# Side-chain choices in an antibody Fv against DsrE

The target was the bacterial sulfur reduction protein DsrE.

Target sequence: MNIEKVAFIVNETENCWQALRSAFGCMVDNLWCGVFFVGCNIEIHYSQLSEEEFREHLESFAVDFEAEIYTNVKADADKYDHVKYLSLEDMIPKIRTYQLIVPF

Starting Fv sequence: VH: QITLKESGPTLVKPTQTLTLTCTVSGFDLSSRSVNWIRQPPGKALEWLGVILFDGGTDYNAAFMSRLTITKDNSKNQVVLTMNNMDPVDTATYYCARGLNGMSRSTLKYWGQGTLVTVSS VL: DIQMTQSPSSLSASVGDRVTITCKASQDIVEFLAWYQQKPGKAPKLLIYDASTRATGVPDRFSGSGYGTDFTFTISSLQPEDIATYFCQQGLDETITFGQGTKLEIK

Every structure here, and every gain, loss or tie in binding, was computed rather than measured.

## The target's D29 loop and W32

We begin with D to N at position H:54. (H: and L: mark the binder's heavy and light chains, each numbered sequentially; unprefixed residues are the target's.) This CDR-H2 aspartate rested against N30. The predicted affinity conferred by the mutation exceeded that of the start, making this the best design so far. Asparagine hydrogen-bonded to the backbone of D29 and L31, probably because its amide could donate bonds where aspartate could only accept them.

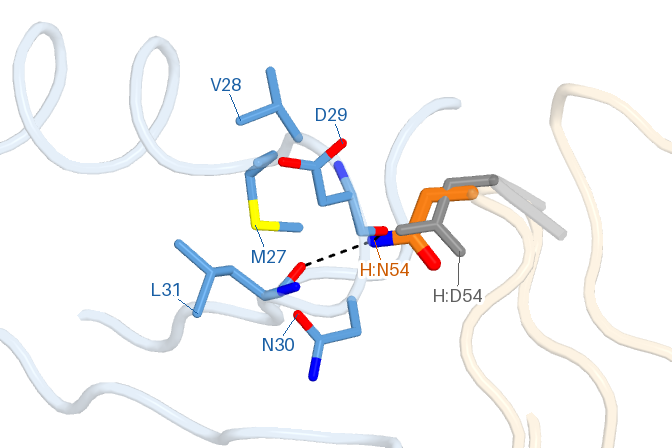
D to N at position H:54 beside D29, N30 and L31, with the old side chain gray, the new one orange and the target's residues blue. The close-ups each come from a single predicted structure, whose polar contacts are dashed; only those that persist from model to model count as bonds in the text.

Trial 2 paired R to Y at position H:104 with D to P at position L:28. The arginine lay against W32 and E66, the aspartate against P93. Under these mutations, the modelled affinity hardly moved, and neither was kept. Tyrosine met W32 and E68, while proline made no lasting contact. Small gains and losses may have cancelled.

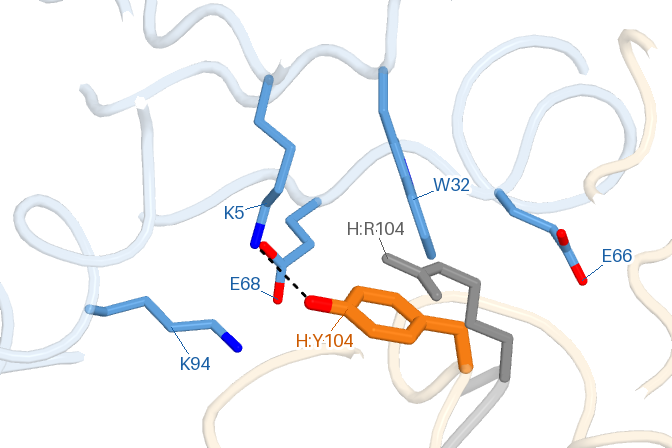
R to Y at position H:104, near W32, E66 and E68.

## Around the target's K94 and K84

Trial 3 took us to CDR-L3, with L to I at position L:92 and D to T at position L:93. Both original residues touched T97, and the leucine also met K94, hydrogen-bonding to it through its own backbone. Engineered into the best design so far, the pair roughly preserved predicted binding and was not retained. Those contacts survived and isoleucine added P93, suggesting room for side chains of similar size.

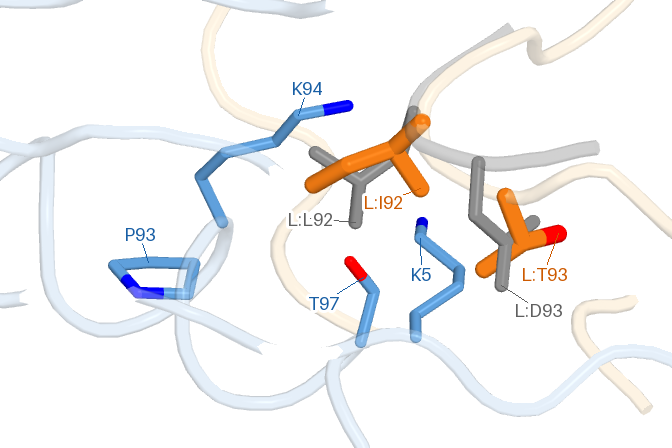
L to I at position L:92 and D to T at position L:93, near P93, K94 and T97.

Trial 4 combined N to V at position H:54 with L to T at position L:92, replacing the partner of D29 and L31 and the partner of K94 and T97. The pair seemed to diminish predicted affinity greatly and was dropped. No reliable complex emerged, so we have no contacts to read, although valine's side chain could not have supplied asparagine's hydrogen bonds.

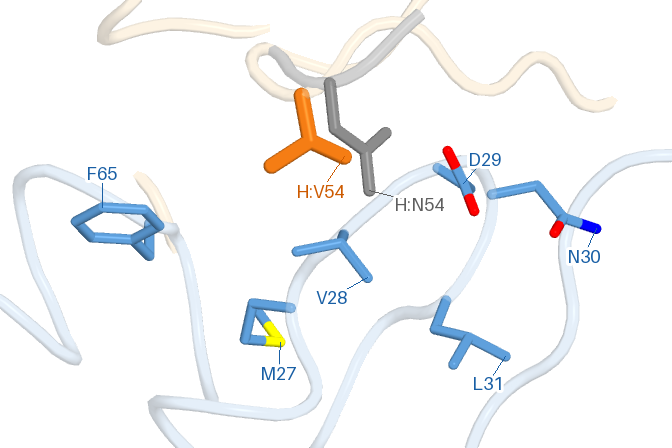
N to V at position H:54, overlaid on the earlier pose near D29, N30 and L31.

Trial 5 made G to S at position H:56 and E to L at position L:31. The glycine grazed I3, D29 and N30; the glutamate formed a salt bridge with K84. Under these mutations, the modelled interface became weaker, and both were discarded. Serine only brushed N2 and I3, leucine lost hold of K84, and H:N54 lost both its bonds to the target's backbone. Either loss could have contributed.

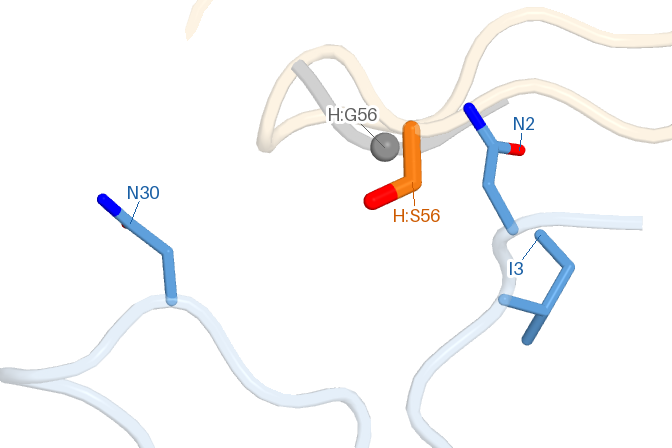
G to S at position H:56, near N2, I3 and N30.

## The target's E66, I3 and W32

Trial 6 was G to P at position H:101, where the CDR-H3 glycine scarcely reached A62 and V63. The predicted affinity about equalled that of the best design so far, which stayed in place. Proline settled against V63 and E66, but H:R32 stopped packing against V63, perhaps an even trade.

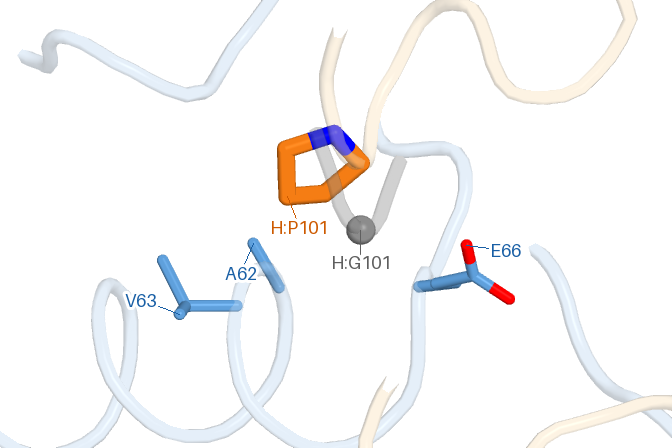
G to P at position H:101, near A62, V63 and E66.

Trial 7 was L to Q at position H:52, whose leucine leaned on I3 and W32. The computed affinity stayed about level, so leucine remained. Glutamine kept both contacts and bonded to the backbone of L31, while H:N54 switched from D29 and L31 to M27. Hydrogen bonds had apparently just been redistributed.

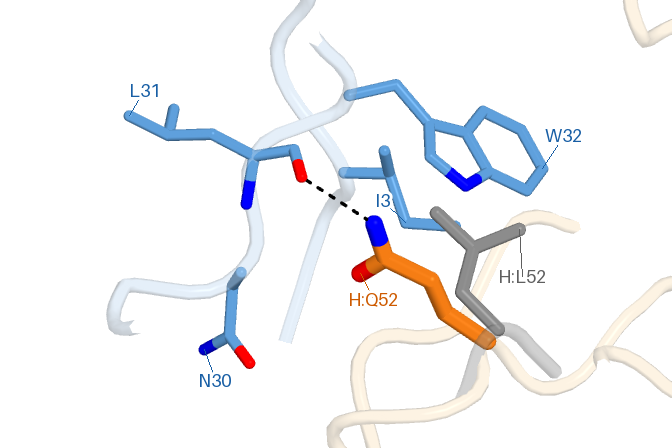
L to Q at position H:52, near I3, L31 and W32.

Trial 8 revisited both sites, with L to A at position H:52 and G to P at position H:101. Recall that the leucine met I3 and W32, while the glycine skimmed A62 and V63. Together the mutations tightened predicted binding, and both were carried forward. Alanine still touched I3 and W32, proline covered A62, V63 and E66, and new hydrogen bonds joined H:T57 to M1 and H:R104 to E66. Because proline alone had been neutral, alanine mattered, at least in its company. Perhaps the smaller side chain let CDR-H2 settle closer.

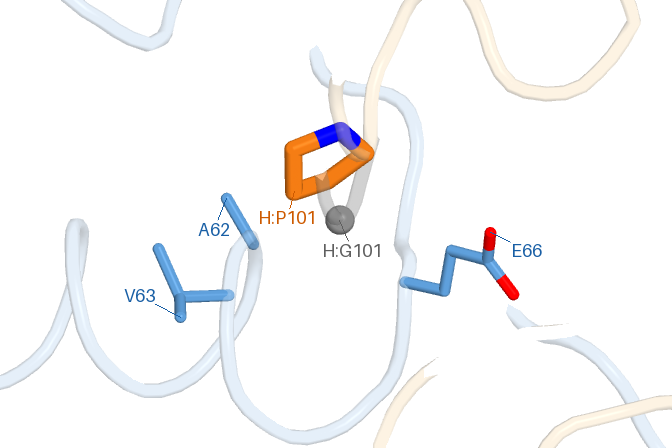
G to P at position H:101, shown with A62, V63 and E66.

Trial 9 made S to A at position H:33 and P to I at position H:101. The serine touched W32 and bonded to E66 through both backbone and side chain; the proline lay across A62, V63 and E66. The pair appeared to cut predicted affinity sharply and was rejected. Isoleucine kept proline's partners, but alanine held E66 by its backbone alone. The missing hydroxyl was a plausible cause, though not an isolated one.

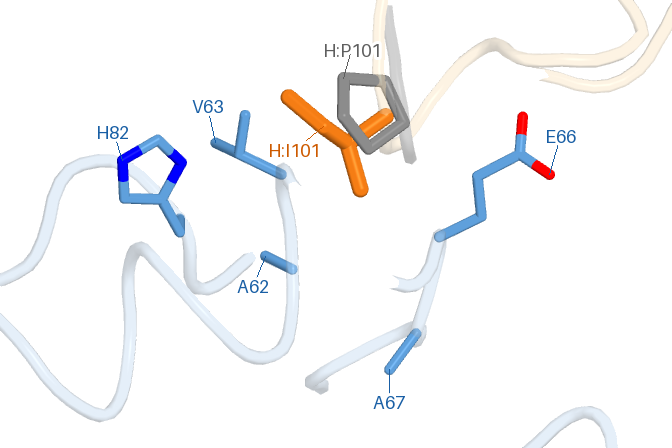
P to I at position H:101, near A62, V63 and E66.

Trial 10 joined V to Y at position H:50 with E to D at position L:94. The valine hardly reached I3, while the glutamate lay against W32 and formed a salt bridge with K5. Under these mutations, the modelled interface became stronger, and both entered the best design so far. Tyrosine spanned I3 and W32, and aspartate kept the salt bridge while leaving W32. An aromatic ring probably suited that nonpolar patch better than an acidic side chain, but neither mutation was tested alone.

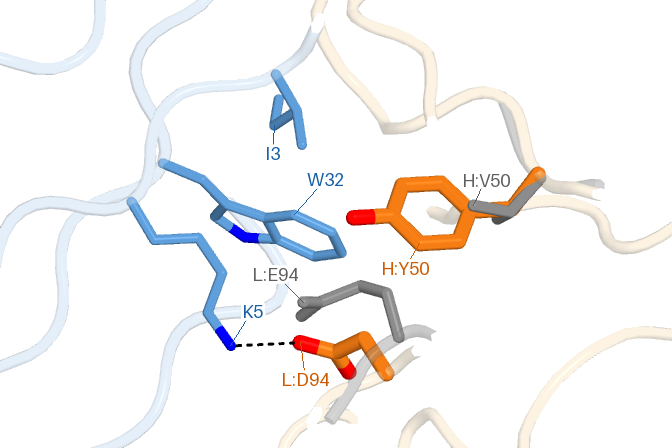
V to Y at position H:50 and E to D at position L:94, near I3, K5 and W32.

## The target's helices at V63 and P93

Trial 11 made A to R at position H:52 and L to H at position L:92. The alanine sat against W32, the leucine against P93, K94 and T97. Built into the best design so far, these mutations greatly loosened predicted binding and were left behind. The binder could not be placed with confidence, so crowding by arginine remained only a guess.

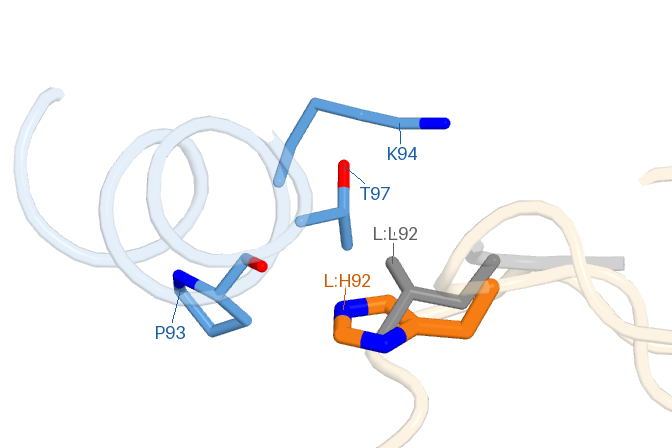
L to H at position L:92, overlaid on the earlier pose near P93, K94 and T97.

Trial 12 brought S to I at position H:33 and E to D at position L:31. The serine bonded to E66, and the glutamate paired with K84 near the like-charged D90. These mutations seemed to diminish computed affinity severely, and neither stayed. Aspartate kept the salt bridge, but isoleucine, now against W32 and E66, lacked serine's side-chain bond, and H:N54 lost its bonds to D29 and L31. As in trial 9, suspicion fell on the lost hydroxyl.

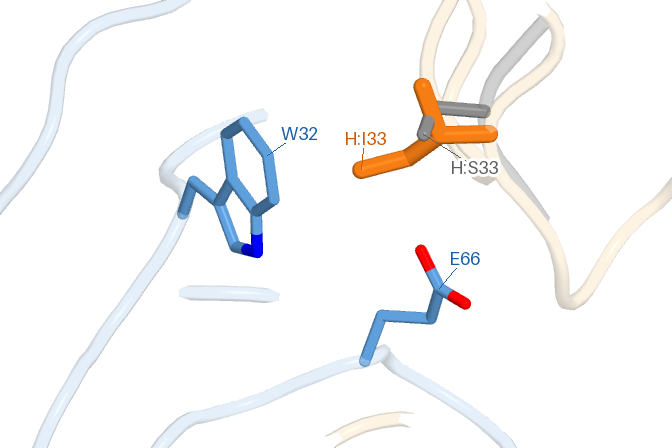
S to I at position H:33, near W32 and E66.

Trial 13 made P to K at position H:101 and D to N at position L:93. The proline now rested on A62 and E66, the aspartate on T97. With this pair, the predicted interface became weaker, and it was set aside. Asparagine still met T97, whereas lysine merely grazed D81 and H82, and H:N54 again lost its hydrogen bonds. Vacating proline's patch looked the likelier cause.

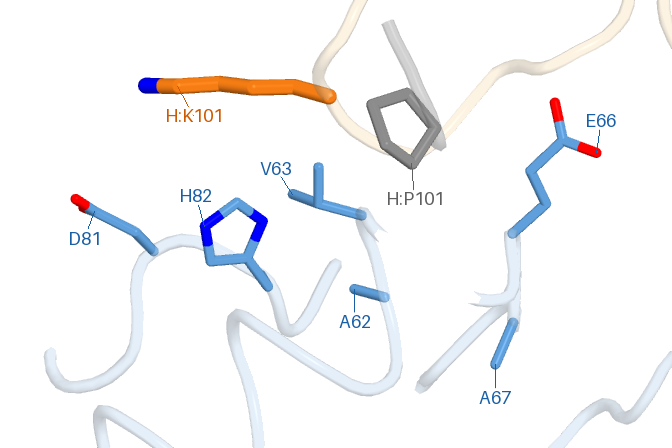
P to K at position H:101, with A62, E66, D81 and H82.

Trial 14 combined V to R at position L:30 with L to H at position L:92. The valine touched D90 and P93; the leucine lined P93, K94 and T97. Under these mutations, the expected affinity moved far downward, and both were abandoned. No dependable pose was available to explain why. Histidine at L:92 had now appeared in two steep declines, but always with an arginine introduced elsewhere.

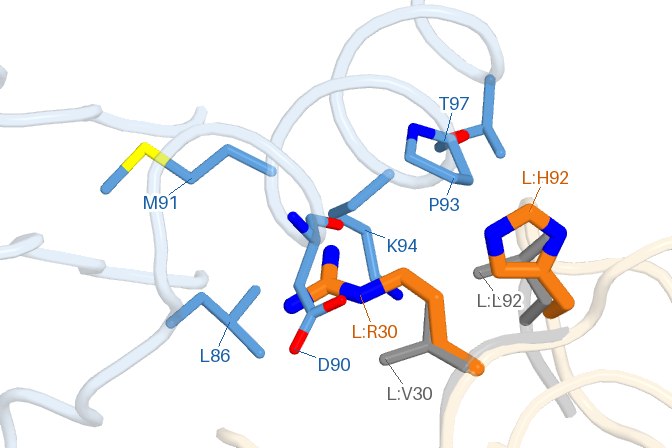
V to R at position L:30 and L to H at position L:92, overlaid on the earlier pose near D90, P93, K94 and T97.

Trial 15 made R to P at position H:32 and G to Y at position H:56. The arginine bonded to the backbone of V63 and lay against E66, while the glycine brushed M1 and I3. The mutations loosened predicted binding by a wide margin and were not adopted. Tyrosine gained a hydrogen bond to E4, but proline had no stable contact, H:N54 traded its bonds to D29 and L31 for N30, and H:T57 lost M1. Those losses presumably outweighed the gain.

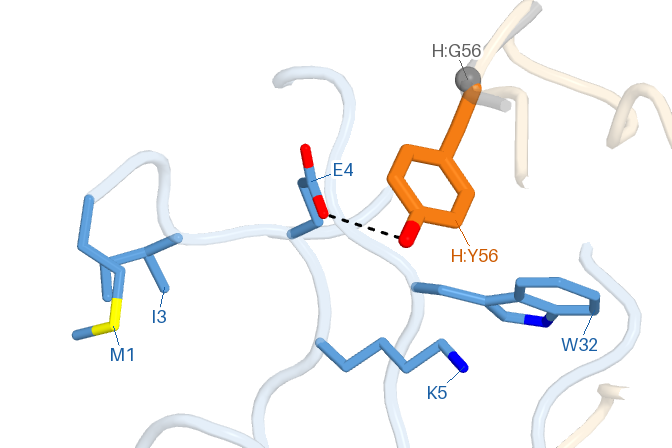
G to Y at position H:56, near M1, I3 and E4.

## The whole interface

The overall best was the design from trial 10, predicted to bind far better than the start. Its mutations gave it H:Y50, H:A52, H:N54, H:P101 and L:D94.

Final sequence: VH: QITLKESGPTLVKPTQTLTLTCTVSGFDLSSRSVNWIRQPPGKALEWLGYIAFNGGTDYNAAFMSRLTITKDNSKNQVVLTMNNMDPVDTATYYCARGLNPMSRSTLKYWGQGTLVTVSS VL: DIQMTQSPSSLSASVGDRVTITCKASQDIVEFLAWYQQKPGKAPKLLIYDASTRATGVPDRFSGSGYGTDFTFTISSLQPEDIATYFCQQGLDDTITFGQGTKLEIK

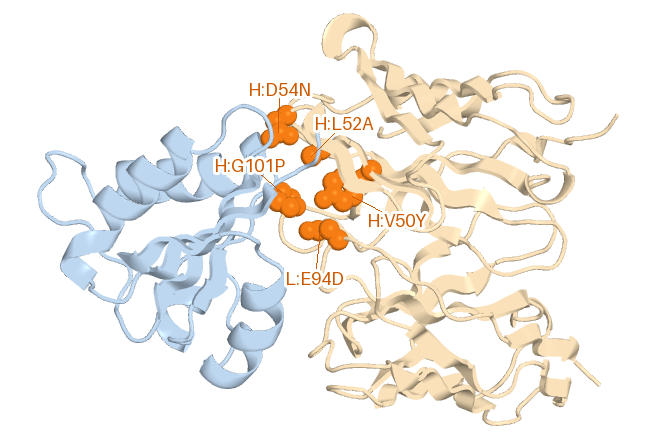
The final complex, with the target pale blue, the binder pale orange and side chains that differ from the start as orange spheres.

So what did this target want? On the heavy chain, the predictions favored an amide at H:54 for the backbone of D29 and L31, serine at H:33 for E66, and arginine at H:32 for the backbone of V63. For packing, they favored an aromatic ring at H:50 over I3 and W32, and a small residue at H:52 together with proline at H:101. On the light chain, they favored acids at L:31 and L:94, facing K84 and K5, and a branched hydrophobic residue at L:92 along the P93 helix.

The cautions were less certain, because each came from paired mutations. The predictions went against designs that removed those hydrogen-bonding side chains or the acid at L:31, put long basic residues at H:52, H:101 or L:30, made L:92 polar, or replaced the glycine at H:56.